Student: How does a binder grip a surface where greasy side chains lie among charges of both signs? That is the problem on arthropod eIF1, a translation initiation factor, and our binder is a nanobody.

Target: MSAGIQNLKTFDPFADAIRGDEQGVQDGLIHVRIQQRNGRKTLTTVQGISDDYDKKKIVRACKKEFACNGTVVEHPEYGEVMQLQGDQRNNICQFLTRIGIAKPEQLKVHGF

Starting nanobody: EVQLVESGGGLVQAGGSLRLSCVASGITLEGSANAWYRQPPGNERDWVATIYKDLKLYADSVKGRFTVSRDNAKNTLYLQMNSLEPEDTATYYCWDQRSQIWGQGTLVTVSS

A model of the two together, with the target as the first chain:
Amino acid sequence: MSAGIQNLKTFDPFADAIRGDEQGVQDGLIHVRIQQRNGRKTLTTVQGISDDYDKKKIVRACKKEFACNGTVVEHPEYGEVMQLQGDQRNNICQFLTRIGIAKPEQLKVHGF
Amino acid sequence: EVQLVESGGGLVQAGGSLRLSCVASGITLEGSANAWYRQPPGNERDWVATIYKDLKLYADSVKGRFTVSRDNAKNTLYLQMNSLEPEDTATYYCWDQRSQIWGQGTLVTVSS
């Protein structure tokens, strides 16, 4: 076991997230998850959007469209991950499909 | 009949500018997401830019040089291309998300 992996687990909001996480393998899919951290409200995370897209602009549009808070966080393994307040799984899947960033078959929604 | 018709392509020297137009017929662009793609000779079609409401996204290779816009009254999508480089040589296509229709393409050739 590599000693360097322990820091990923302690920084990874997905490690304590909902079931259905399949090891974070780069499979060409966009993973949409919800999680609850230490009794906090639900967060929706979106992992796997291509680096070609400006995720900060996407989050800004999502905040307006869904009337929620949101940010982009850097994950050591997954790169930039979008975080949205609340259960935005359906909203974000519809949004990403609408703007052409994702086809429906590219989206994997966890926790249903 | 629904269609998208691109125009404004041509031969331009490196460092020059072109403005591409995409006129929609039989469909309305307002409220939809629209994008420009390009296909360099002998290569796959690459994403260039997307517009949805006030959201504008650009591929890294064109960021700062290209601007996407839409005139809803004219039902026309635009791509302003500045500081053109030989690597921008391609057939440029417009796309409408709601109808899933592509245009026929307009050729842009950038000479050194």

Tutor: It has to cover the greasy parts without stranding a charge. Every structure and outcome here is computed, with no affinity measured. Numbering runs sequentially along each chain and follows no antibody scheme.

In the starting model, the nanobody's CDR2 loop lies against target helix residues K57, I58, A61, F95, R98 and I99, and forms salt bridges to K64 and E65. Framework W47 rests on the target's D52 and Y53, while W95 in CDR3 meets target G100.

Student: Take A33→D in CDR1, where the alanine sits against target I99. Would it hurt the binder's grip?

Tutor: Yes, it is predicted to weaken binding, and no reliable pose emerges. A carboxylate probably gives up water beside that isoleucine and gets nothing back.

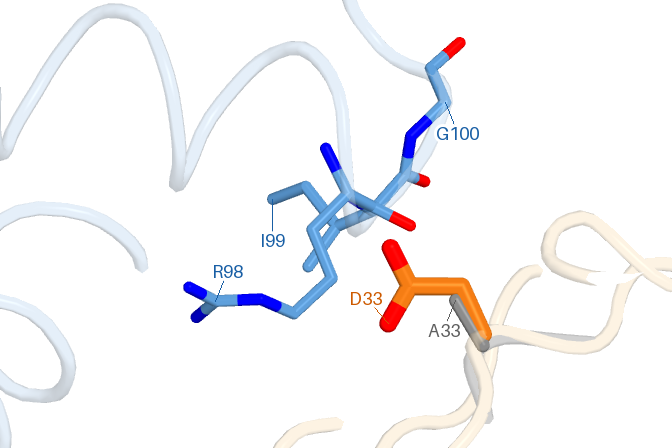
A33→D overlaid on the earlier pose near target R98, I99 and G100, with old side chains gray, new ones orange and the target blue, as in every close-up. Here and below, any dashes link polar atoms that lie close in one sampled model; the description keeps to bonds found in a majority of the models.

Student: Describe A33→R with D54→G. The alanine touches target I99, and D54 in CDR2 pairs with target K64.

Tutor: It is predicted to bind more weakly than the starting design, with no dependable pose. Arginine may crowd I99, and glycine cannot make the salt bridge. Either could be responsible.

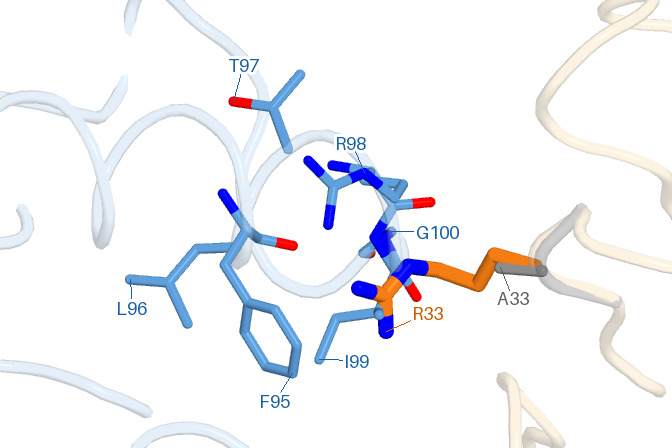
A33→R overlaid on the earlier pose, with target F95 through G100.

Student: In CDR2, Y52 lies against target F95, R98 and I99 and hydrogen-bonds to R98, while L55 touches target K57 and A61. Y52→T with L55→F: gain, loss or wash?

Tutor: A predicted loss, and the placement is uncertain. Threonine offers much less surface than tyrosine, and phenylalanine may be too bulky beside A61, but this mutant cannot separate the two.

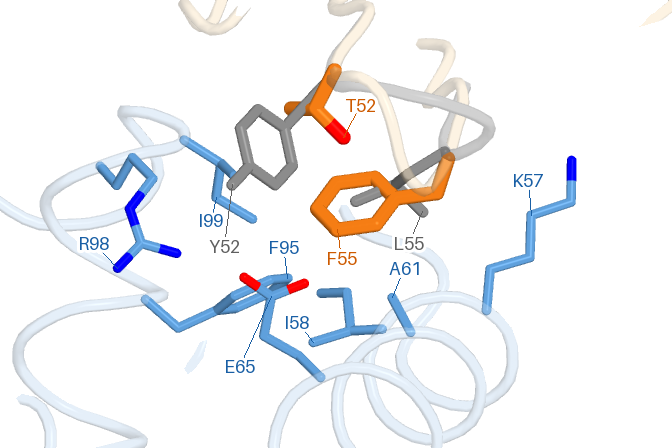
Y52→T and L55→F overlaid on the earlier pose, with target K57, A61, F95, R98 and I99.

Student: Y58 in CDR2 only grazes target D52. Would Y58→R cost any grip?

Tutor: No, it should improve predicted binding, and this becomes the best design so far. The contacts don't explain it: the arginine ends up near target K57, a like charge.

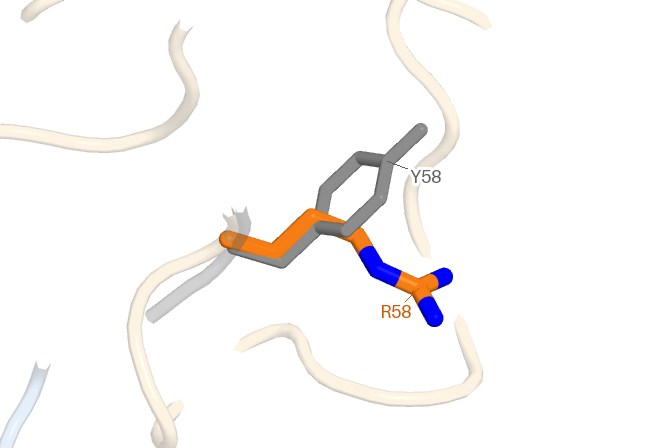
Y58→R, with no target residue near enough to draw.

Student: K53 in CDR2 forms the salt bridge to target E65. How does K53→R compare?

Tutor: Its predicted binding is weaker than that of the best design so far, and it finds no convincing pose. The charge is conserved, so the reason is unclear.

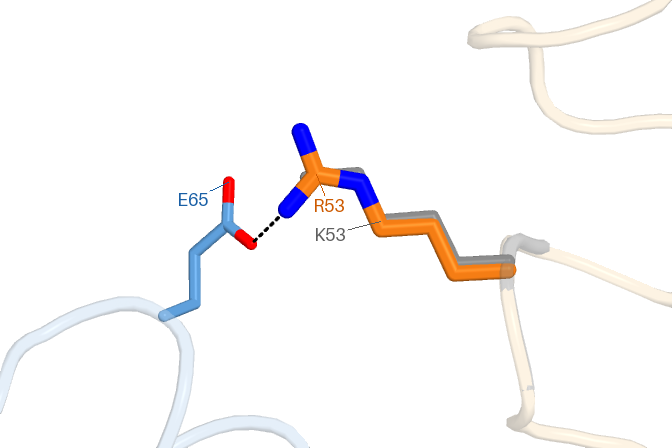
K53→R beside target E65.

Student: Q97 in CDR3 leans on target R98. Quick check on Q97→N: gain, loss or wash?

Tutor: A predicted gain, which we keep along with R58. The asparagine hydrogen-bonds to the backbone of target T97 and R98. Being one carbon shorter plausibly puts its amide in a better place. The binder's R58 also no longer sits close to target K57.

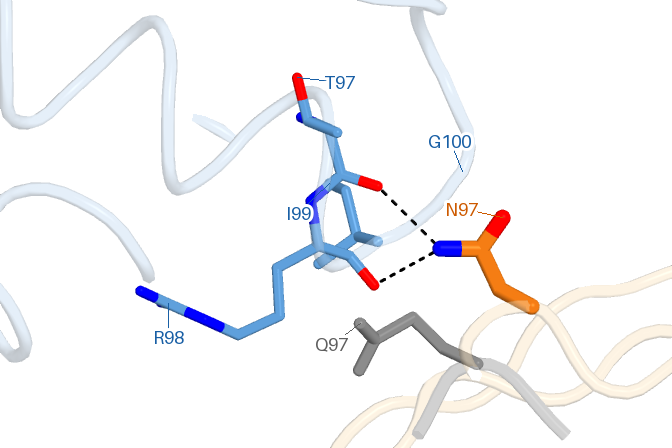
Q97→N with target T97, R98, I99 and G100.

Student: Now Y52→F, K56→R and L57→Y, all in CDR2. Y52 covers target F95, R98 and I99, K56 makes a backbone hydrogen bond to target K57, and L57 nestles against target K57 and I58. Would the grip suffer?

Tutor: Yes, badly, according to the prediction, and no trustworthy pose remains. The edits sound mild, but tyrosine may not fit the leucine's space, and position 52 loses its hydroxyl. No single edit can be blamed.

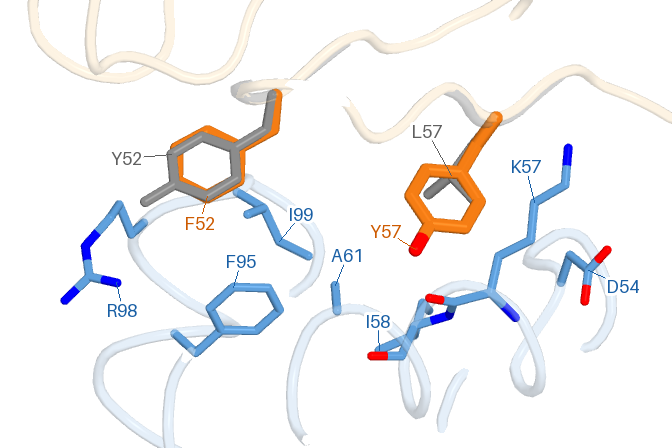
L57→Y and Y52→F overlaid on the earlier pose, with target K57, I58, F95, R98 and I99.

Student: Describe N97→A, which replaces the amide bonded to the backbone of target T97 and R98.

Tutor: It is expected to bind about as well as the best design so far, so N97 stays. Alanine just brushes R98, and the binder's Y52 stops packing against that residue. The hydrogen bonds evidently aren't essential. Perhaps asparagine's advantage over glutamine comes partly from being smaller.

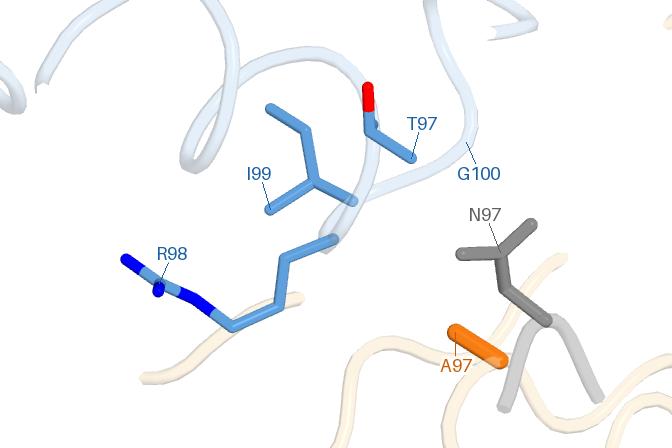
N97→A with target T97 through G100.

Student: L55 rests on target K57 and A61. Gain, loss or wash for L55→P?

Tutor: A large predicted loss, without a credible pose. Proline removes the leucine's reach and restricts the backbone, which could distort the loop carrying most of the contacts.

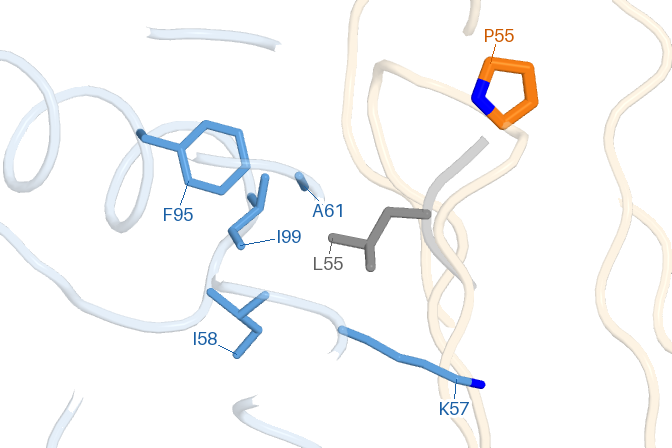
L55→P overlaid on the earlier pose, with target K57, I58 and A61.

Student: Consider K53→R with S99→A. K53 pairs with target E65, and S99 in CDR3 has no lasting contact with the target. Does that hurt binding?

Tutor: No, binding is predicted to improve, and both edits are carried forward. R53 keeps the E65 salt bridge, while A99 has no lasting contact either. K53→R fared worse earlier, before N97 and A99 were present, so its effect may depend on context, or A99 may be helping indirectly. The contacts don't settle it.

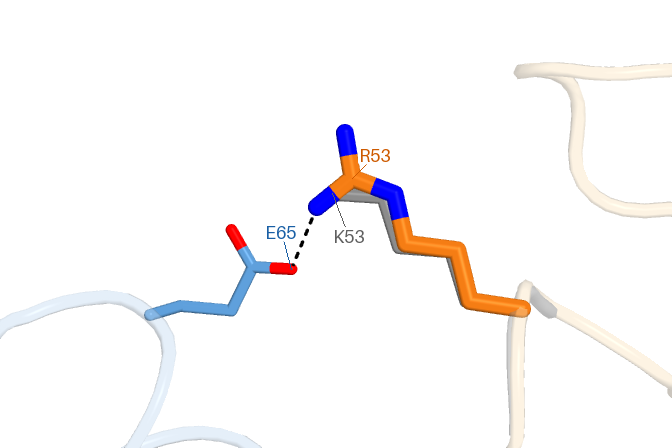
K53→R beside target E65.

Student: How about L55→F, R58→H and N97→H? L55 touches target K57 and A61, R58 skims target D52, and N97 bonds to the backbone of target T97 and R98.

Tutor: The mutant is predicted to bind far more weakly, with no settled pose. Rings at 55 and 97 might crowd the helices. Both mutants containing F55 do poorly, though each has other edits too.

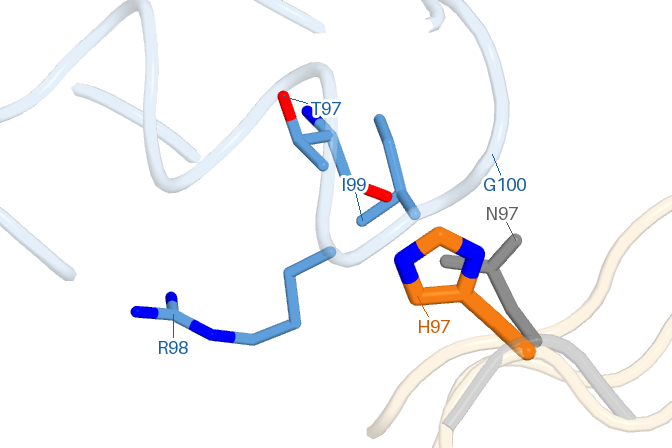
N97→H overlaid on the earlier pose, with target T97 through G100.

Student: Y52→G, R58→K and N97→T change the ring on target F95, R98 and I99, the light touch on D52, and the amide bonded to T97 and R98. Gain, loss or wash?

Tutor: A heavy predicted loss, and the pose is unreliable. I suspect glycine most, because it leaves the hydrophobic patch uncovered, but the other edits may contribute.

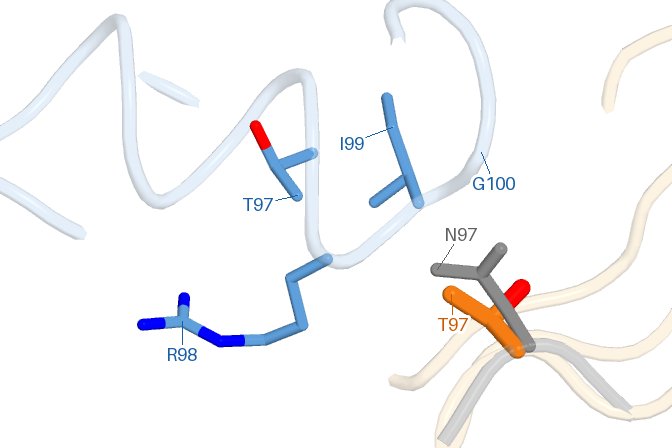
N97→T overlaid on the earlier pose, with target T97 through G100.

Student: The binder has its own R98, in CDR3, which makes no consistent contact with the target. Would R98→S weaken the grip?

Tutor: Yes, the prediction is far weaker binding. Serine makes no consistent contact either, so the interface offers no explanation. The arginine might support the loop's shape, but that is a guess.

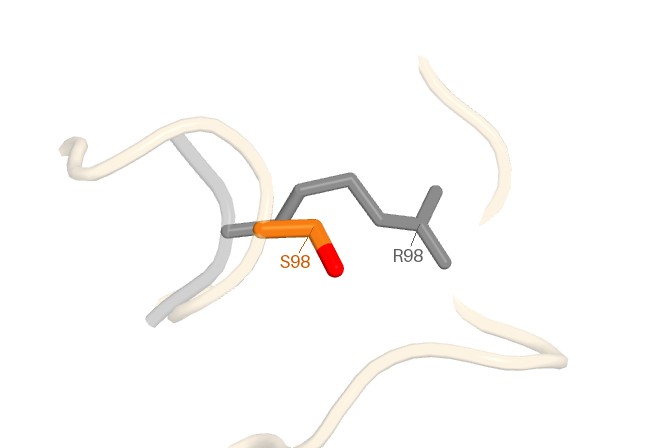
The binder's R98→S, with no target residue near enough to draw.

Student: Describe A33→M, Y52→N and L55→V. At present A33 meets target I99, Y52 meets F95, R98 and I99, and L55 meets K57 and A61.

Tutor: It is modelled to bind more weakly than the best design so far, and in a different pose. M33 lies against target C93, P104 and L107, N52 touches and hydrogen-bonds to N90, and V55 meets Q94. Reshaping three contact residues probably spoils the original fit, and the new contacts don't appear to compensate.

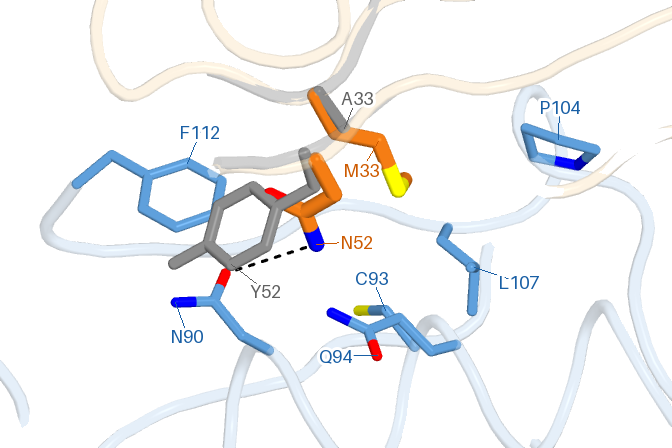
Y52→N and A33→M, with the old binder overlaid on the new pose near target N90, C93, P104 and L107.

Student: T50 in CDR2 lightly touches target I99, and R58 does the same to target D52. Quick check on T50→I with R58→Y?

Tutor: A large predicted loss, with no secure pose. Restoring tyrosine undoes an earlier gain, which may matter, but there are no reliable contacts to show the cause.

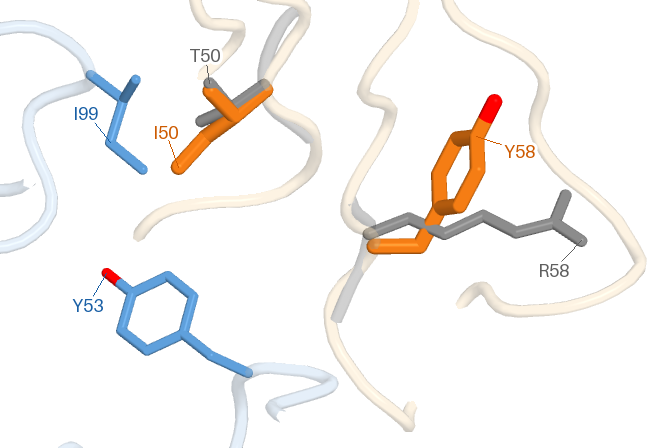
T50→I and R58→Y overlaid on the earlier pose, with target Y53 and I99.

Student: Would Y52→L, L55→I and N97→G hurt? Y52 sits on target F95, R98 and I99, L55 on K57 and A61, and N97 bonds to the backbone of T97 and R98.

Tutor: Yes, predicted binding falls sharply and the placement is in doubt. Positions 52 and 55 are both hydrophobic here, which suggests shape matters as well, although glycine could also loosen CDR3.

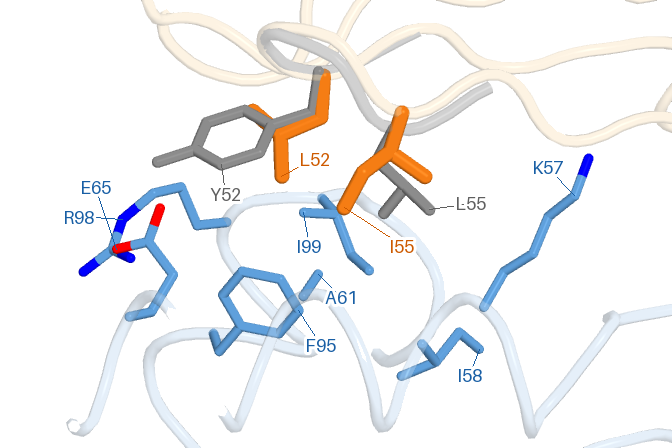
Y52→L and L55→I overlaid on the earlier pose, with target K57, A61, F95, R98 and I99.

Student: Describe T50→I, K56→E and R58→Y together. T50 grazes target I99, K56 has the backbone hydrogen bond to target K57, and R58 grazes target D52.

Tutor: It is predicted to bind more tightly than the best design so far, and takes its place with all three edits. I50 lightly touches target Y53, I99 and I101, Y58 brushes D52 and K57, and E56 keeps the backbone bond.

Without K56→E, the other two edits fared far worse, so glutamate makes the difference in this background. Swapping a positive charge for a negative one near target K57 plausibly eases repulsion, though no salt bridge appears.

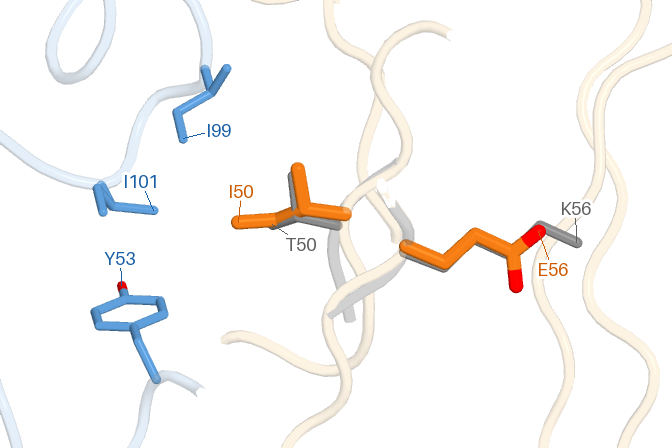
T50→I and K56→E, with target Y53, I99 and I101.

Student: R53 pairs with target E65, and E56 bonds through the backbone to target K57. R53→K with E56→P: gain, loss or wash?

Tutor: A major predicted loss. The binder shifts to another pose, with K53 against target N90 and P56 making no lasting contact. Lysine at 53 reached E65 in earlier designs, so proline is the likelier culprit: it removes both the negative charge and the backbone NH.

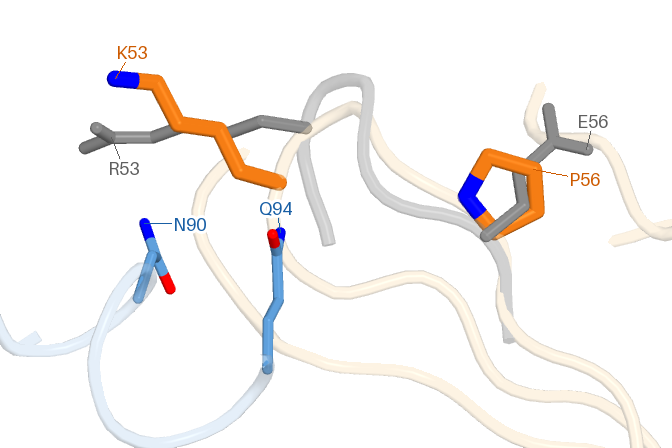
R53→K and E56→P, with the old binder overlaid on the new pose near target N90 and Q94.

Student: The binder's L57 lies against target K57 and I58. Would L57→T hurt the grip?

Tutor: Yes, it is predicted to weaken binding greatly, leaving no well-defined pose. Threonine is shorter and more polar, so it probably fails to cover I58 and the carbon stretch of K57.

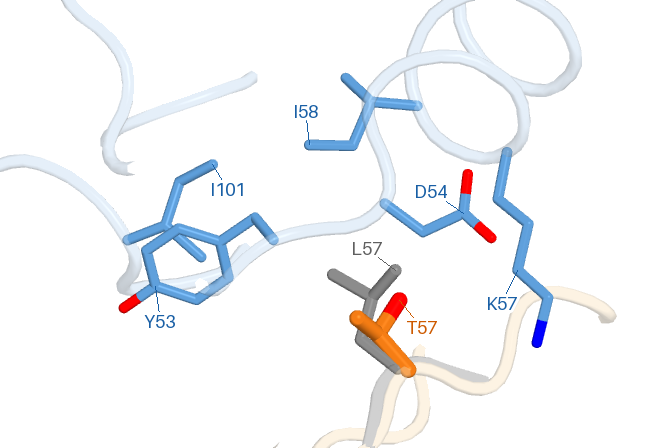
L57→T overlaid on the earlier pose, with target Y53, K57, I58 and I101.

Student: Which design is best overall?

Tutor: The one carrying T50→I, K53→R, K56→E, Q97→N and S99→A, with position 58 back at tyrosine. It is predicted to bind far better than the start, though confidence in its interface is only moderate, and framework D60 sits near target D52, a like charge.

Final nanobody: EVQLVESGGGLVQAGGSLRLSCVASGITLEGSANAWYRQPPGNERDWVAIIYRDLELYADSVKGRFTVSRDNAKNTLYLQMNSLEPEDTATYYCWDNRAQIWGQGTLVTVSS

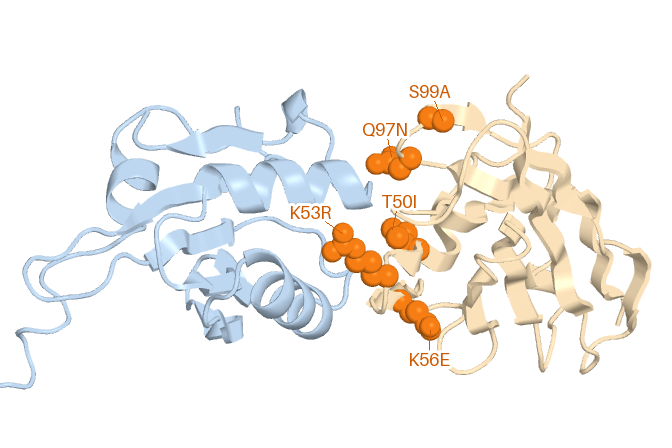
The final complex, with the target pale blue, the binder pale orange and side chains that differ from the start as orange spheres.

Student: So what does this target want from a binder?

Tutor: The predictions favor a closely fitted hydrophobic centre, mostly supplied by CDR2. Keep Y52 over target F95, R98 and I99, leucines at 55 and 57 against target K57, I58 and A61, and a small A33 beside target I99. The case for Y52 rests only on combined edits, and W47, on target D52 and Y53, is untested.

Around that centre, they favor a positive residue at 53 for target E65, D54 for target K64, and, alongside I50 and Y58, glutamate over lysine at 56. At 97, a short side chain such as asparagine or alanine suits the target's T97 and R98.

They argue against a charge at 33, proline at 55 and probably 56, and a small polar residue at 57. They also favor keeping the binder's R98, even though it has no lasting contact with the target.